The target was the TF-B3 domain-containing protein of wheat (Triticum aestivum).

Target sequence: MASLEGFEFFEIVIKKSCSRQRLPDKFAKMLAGREPQKVKLREAGSRSRRLWDVSMVFDGEGHMYLGPGWEHFARAHDLKLGHFLVFRYDCDAMFTVKMFDNTMCCMYY

Starting minibinder sequence: GRREYSPRTLAYLALAYVLLSQRGYSIDEVIEILASMRPGEARDEYQRILREHEPEDISGRGVDALSDPEYLERLLRAVRSIIEAFQ

All structures and effects described here were predicted by computation and judged at the binding interface, not measured.

The first step changed Leu13 to Val in the binder's first helix, where the leucine lay against target Phe10. The predicted interface became neither stronger nor weaker. Valine kept that contact and also met target Phe84, so a shorter hydrophobic side chain apparently served equally well. The starting design remained the template, the best design so far and the basis for further substitutions.

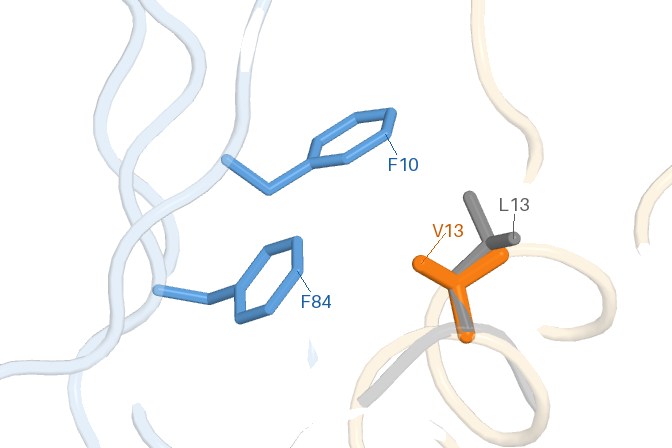
Leu13 to Val beside target Phe10 and Phe84, with the old side chain gray, the new one orange and target residues blue. Throughout, dashed lines are the polar contacts of just the one model drawn; the text follows the consensus of the predictions, so the two can differ.

The second step combined Leu13 to Met, Asp64 to Ile and Asp68 to Arg. Leu13 had touched target Phe10, Asp64 in the fourth helix had hydrogen-bonded to the backbone of target Asp25, and Asp68 in the following loop had formed a salt bridge with target Lys26. Together they severely compromised predicted affinity. Methionine still reached Phe10, but Ile64 only grazed Asp25 and Arg68 found no stable partner. Losing polar anchors and placing a positive charge near a lysine were plausible causes.

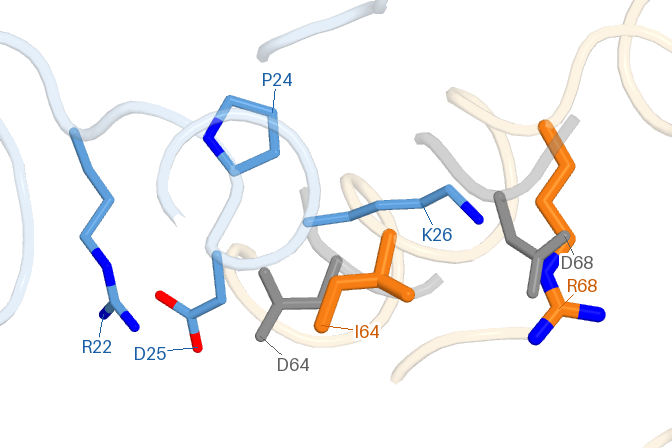
Asp64 to Ile and Asp68 to Arg near target Pro24, Asp25 and Lys26.

Next came Arg3 to Trp, Tyr46 to His and Glu56 to Gln. Arg3 had merely brushed target Glu8, while Glu56, also in a loop, had paired with target Lys16. Tyr46, in the third helix, had rested on target Ile12, Gly82 and Met104 and hydrogen-bonded to the Gly82 backbone. The variant's modelled grip was far looser than before. Tryptophan spread across target Val86, Arg88, Lys98 and their neighbors, but histidine retained only Ile12 and glutamine lost the salt bridge. The added surface evidently did not offset these losses.

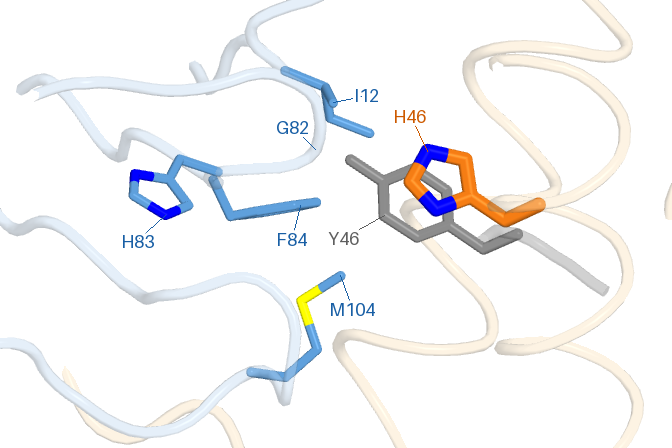
Tyr46 to His among target Ile12, Gly82, Phe84 and Met104.

The fourth step joined Tyr46 to His with Ile58 to Thr and Ser59 to Gly. The latter positions lay in a loop, with Ile58 skimming target Ile12 and Ser59 skimming target Glu11 and Ile14. The computed interface became much weaker, and the binder could not be placed reliably. Loss of the tyrosine's contacts was again a suspect, though a more flexible loop might have contributed.

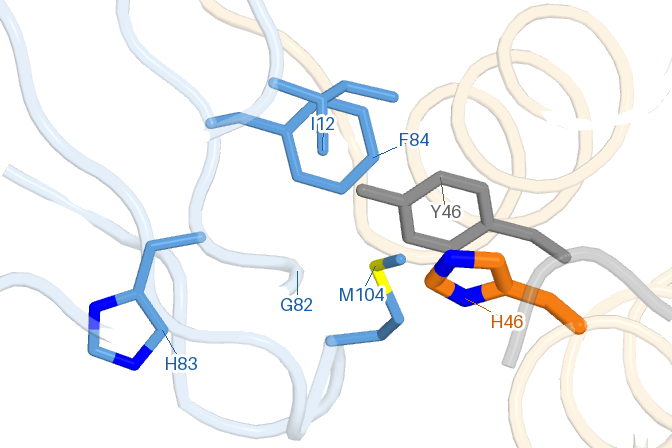
Tyr46 to His, with target Ile12, Gly82 and Met104.

Ile58 to Leu then altered only the residue at the fringe of target Ile12. This substitution left predicted affinity essentially intact. Leucine made the same glancing contact, as might be expected of an isomer with similar hydrophobicity. The template stayed unchanged.

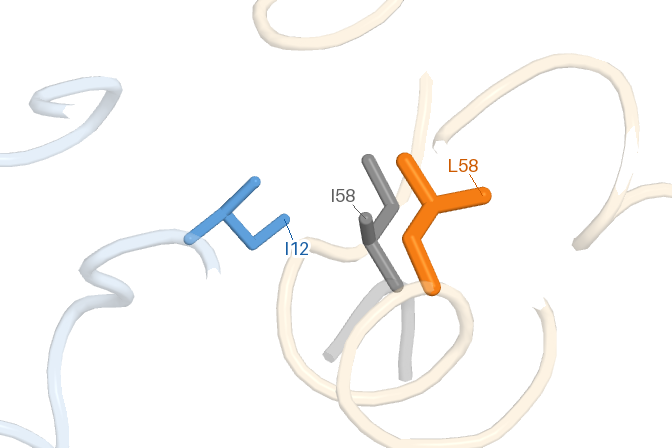
Ile58 to Leu next to target Ile12.

The sixth step changed Val63 to Ser in the fourth helix, where valine sat against target Pro24. The predicted grip was tighter than before. Serine preserved that contact and added hydrogen bonds to target Glu11 and the backbone of target Phe10. Its hydroxyl probably satisfied polar groups that valine could not. This variant became the template.

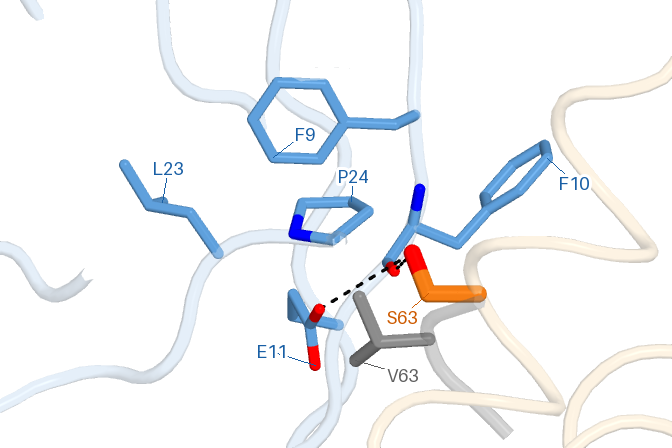
Val63 to Ser near target Phe10, Glu11 and Pro24.

Tyr17 to Arg replaced a first-helix residue that had leaned on target Glu11 and Ile12 and hydrogen-bonded to Glu11. The modelled interface became far weaker. Arginine formed a salt bridge with Glu11 and still touched Ile12, while binder Pro7 lost contact with target Met104. A flexible, charged chain seemed a poor replacement for a rigid ring offering both a flat surface and a hydroxyl.

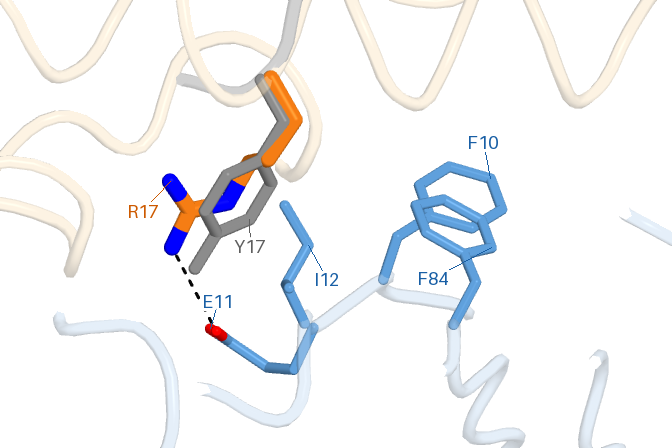
Tyr17 to Arg beside target Phe10, Glu11, Ile12 and Phe84.

The eighth step changed Ala14 to Glu, at a first-helix position nestled against target Phe84 and Met104. Predicted affinity fell sharply, and no trustworthy binding arrangement emerged. Glutamate was probably too large for the space, and its charge would have been costly to bury among nonpolar groups.

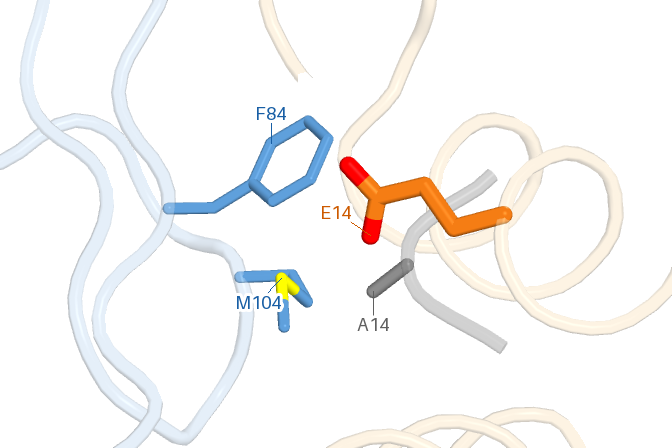
Ala14 to Glu, superimposed on the template's pose, with target Phe84 and Met104.

Tyr46 to Asn followed, altering just the residue that spanned target Ile12, Gly82 and Met104. The computed grip was much looser, with the binder's position left uncertain. This substitution isolated the importance of Tyr46. Asparagine, like histidine, presumably lacked the reach to cover the hydrophobic surface while also bonding to the Gly82 backbone.

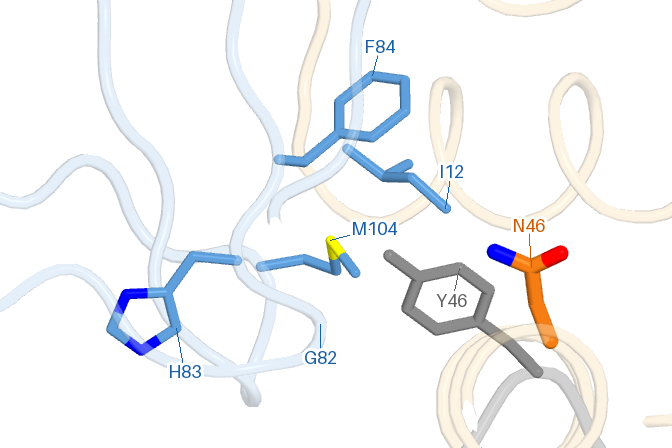
Tyr46 to Asn, overlaid on the template's pose, with target Ile12, Gly82 and Met104.

The tenth step brought together Glu56 to Arg, Ile58 to Ala and Leu72 to Lys. In the template, these residues lay against target Lys16, Ile12 and Phe10, respectively, with Leu72 reaching from the fifth helix. The predicted interface weakened greatly. The binder shifted, leaving Arg56 and Ala58 only brushing target Ile14. Lys72 gained a salt bridge with target Glu11 and a hydrogen bond to the Phe10 backbone, but binder Tyr17 no longer leaned on Glu11, and binder Asp64 lost its bond to target Asp25. The new polar contacts apparently came at the expense of a better overall fit.

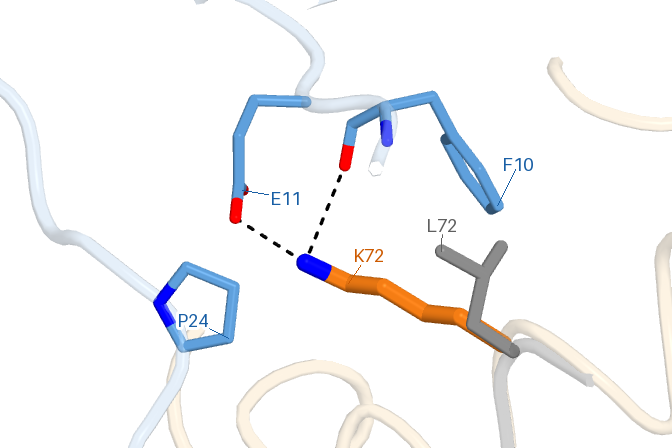
Leu72 to Lys near target Phe10, Glu11 and Pro24, with the old binder laid onto the new pose.

Ala14 to Tyr revisited the position facing target Phe84 and Met104. The substitution heavily compromised predicted affinity, and no reliable placement was found. Since an uncharged ring fared as poorly as glutamate, lack of room was the simplest explanation for both.

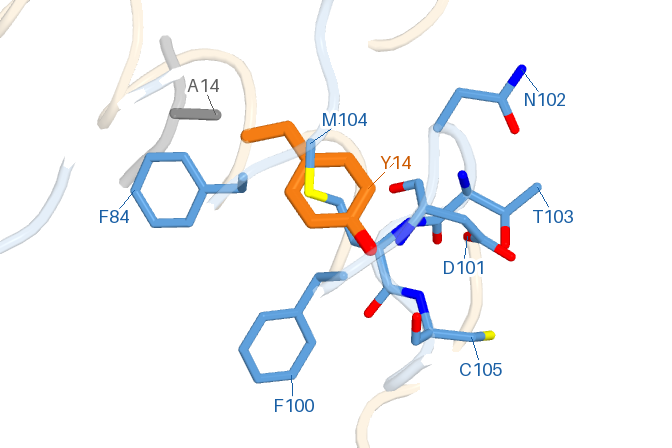
Ala14 to Tyr, superimposed on the template's pose, among target Phe84, Phe100 and Met104.

The twelfth step changed Ser67 to Ala in the fourth helix, where serine touched target Phe7. The modelled grip tightened. Alanine kept that contact and added one with target Lys26. With no hydrogen bond to the target to lose, a methyl group probably suited the aromatic neighbor better, and alanine also favors helices. This variant became the template.

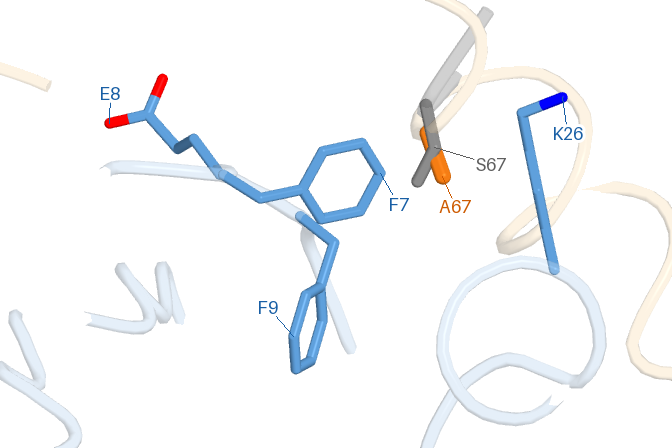
Ser67 to Ala near target Phe7 and Lys26.

Leu10 to Ala shortened a first-helix side chain that had contacted target Phe84, Phe100 and Met104. The computed interface was about as strong as before. Alanine retained only Phe100, but binder Arg3 gained a salt bridge with target Glu8, and binder Tyr5 engaged target Lys98 and Phe100. These adjustments may have compensated for the lost bulk. The template was kept.

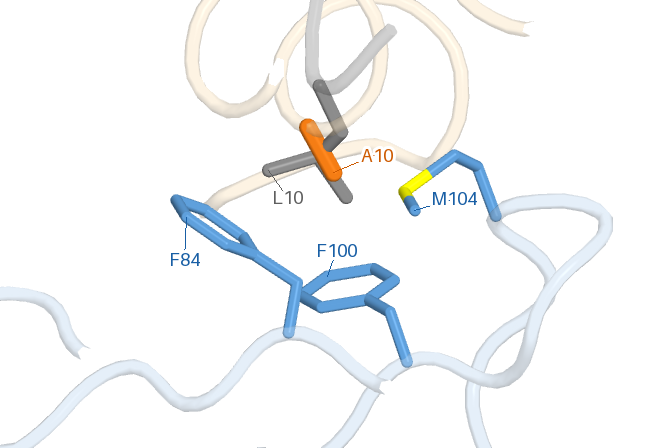
Leu10 to Ala beside target Phe84, Phe100 and Met104.

The fourteenth step changed Asp64 to Glu. The aspartate had hydrogen-bonded to the backbone of target Asp25 and Lys26, despite lying near the like charge of Asp25. Predicted affinity was little affected. Glutamate preserved both the bonding and the charge proximity and reached target Pro24, which binder Ser63 ceased to touch. Either acid seemed adequate, and the template again stood.

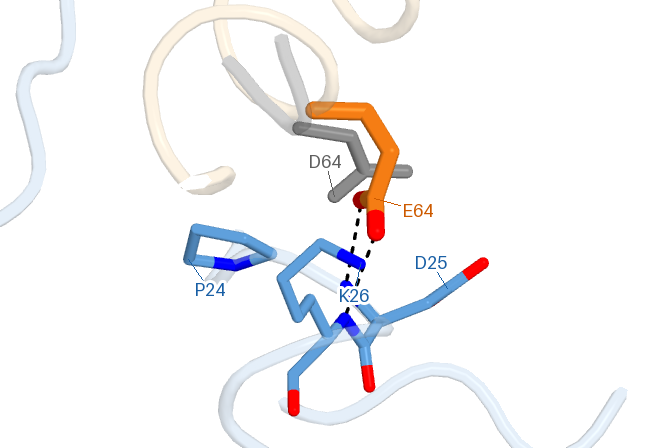
Asp64 to Glu against target Pro24, Asp25 and Lys26.

Glu4 to Trp, Gln47 to Met and Leu72 to Met were then made together. Glu4, in the opening loop, had formed a salt bridge with target Lys98. Gln47, in the third helix, had hydrogen-bonded to the backbone of target Asn102, and Leu72 had touched target Phe10. The predicted grip was looser than before. Trp4 lay against target Arg88 and Lys98, Met47 against target Gly82 and Asn102, and Met72 against Phe10. Trading polar bonds for simple surface contact was the likely cost, although no substitution could be singled out.

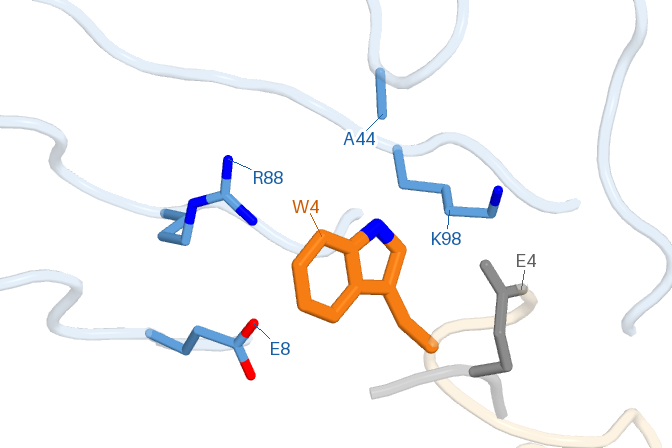
Glu4 to Trp near target Glu8, Arg88 and Lys98.

The sixteenth step combined Tyr17 to Ala, Tyr46 to Phe and Ile58 to Phe. All three original residues had contacted target Ile12, and the tyrosines had hydrogen-bonded to target Glu11 and Gly82, respectively. The modelled interface became far weaker, with no dependable binding geometry. Removing a ring and both hydroxyls while adding bulk nearby probably disrupted the fit around Ile12. Whether Phe46 alone would have been tolerated remained unknown.

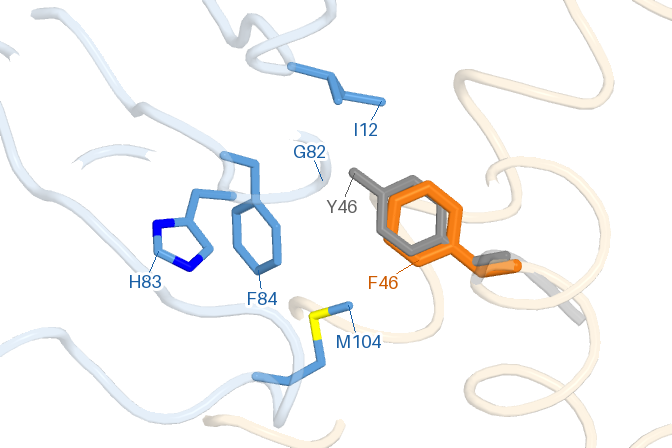
Tyr46 to Phe among target Ile12, Gly82 and Met104.

Leu50 to Glu altered a third-helix residue that only lightly touched target Ile12 and Gly82. Predicted affinity dropped steeply, and the binder could not be positioned with confidence. Such sparse contacts did not explain the loss. The charge may have disturbed the hydrophobic surroundings of binder Tyr46, or the binder's own core.

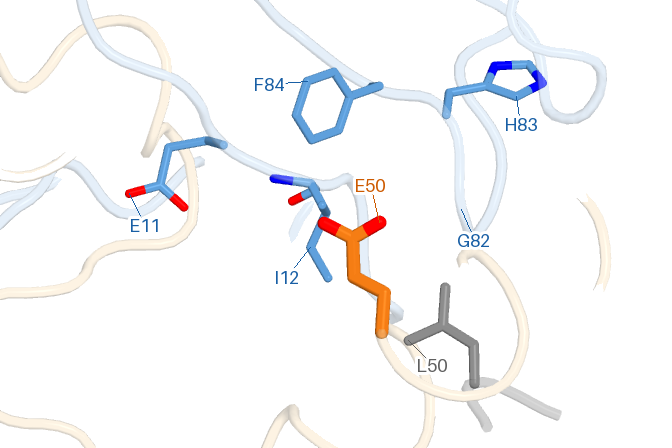
Leu50 to Glu, overlaid on the template's pose, near target Ile12, Gly82 and Phe84.

The eighteenth step united Leu10 to Ala, Ala11 to Leu and Asp64 to Glu. Leu10 had rested on target Phe84, Phe100 and Met104, its neighbor Ala11 had scarcely reached Met104, and Asp64 had bonded to the backbone of target Asp25 and Lys26. The variant's computed grip was tighter than the template's. Leu11 met target Cys105, Ala10 touched both phenylalanines, and Glu64 kept the backbone bonds while lying along target Pro24, Asp25 and Lys26. Because the substitutions at 10 and 64 had each been neutral alone, Leu11 was a plausible contributor, but it was never tested separately and the three may have cooperated.

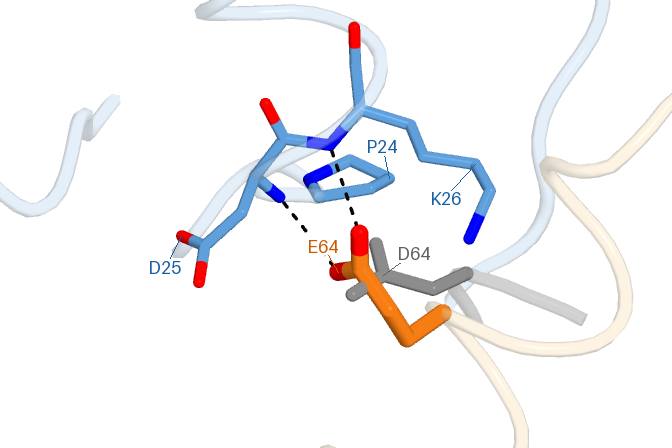
Asp64 to Glu alongside target Pro24, Asp25 and Lys26.

This variant was the best overall, carrying Leu10 to Ala, Ala11 to Leu, Val63 to Ser, Asp64 to Glu and Ser67 to Ala. Its interface was confidently modelled and predicted to be far stronger than that of the starting design.

Final minibinder sequence: GRREYSPRTALYLALAYVLLSQRGYSIDEVIEILASMRPGEARDEYQRILREHEPEDISGRGSEALADPEYLERLLRAVRSIIEAFQ

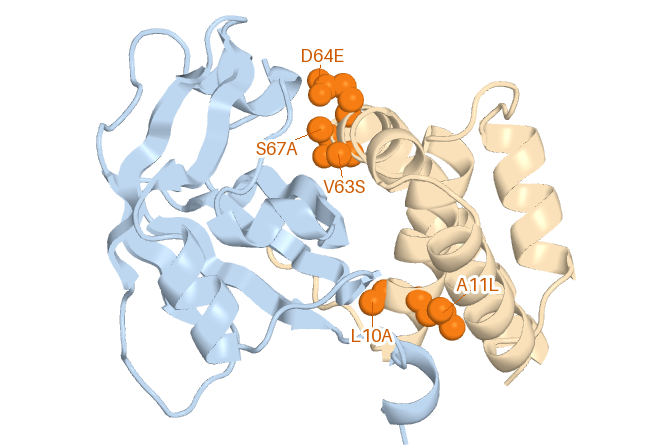
The whole final complex, with the target pale blue, the binder pale orange and side chains differing from the start as orange spheres.

The predictions favored a binder that covered the target's hydrophobic strand residues Phe10, Ile12 and Phe84 while satisfying nearby polar groups. Binder Tyr17 and Tyr46 did both, anchoring their hydroxyls on target Glu11 and the Gly82 backbone. Between the two proteins, binder position 14 called for a side chain as small as alanine, while position 50 preferred leucine to an acid. Positions 10, 13 and 58 tolerated the nonpolar alternatives tried singly, and leucine at 11 extended coverage to target Cys105.

Along the binder's fourth helix, the models favored serine at 63 for hydrogen bonding to target Phe10 and Glu11, either acid at 64 for the backbone of target Asp25 and Lys26, and alanine at 67 against target Phe7. They argued against replacing the anchoring tyrosines, crowding position 14 or introducing charge into the hydrophobic center. Less directly, they discouraged giving up peripheral salt bridges and hydrogen bonds for extra nonpolar contact.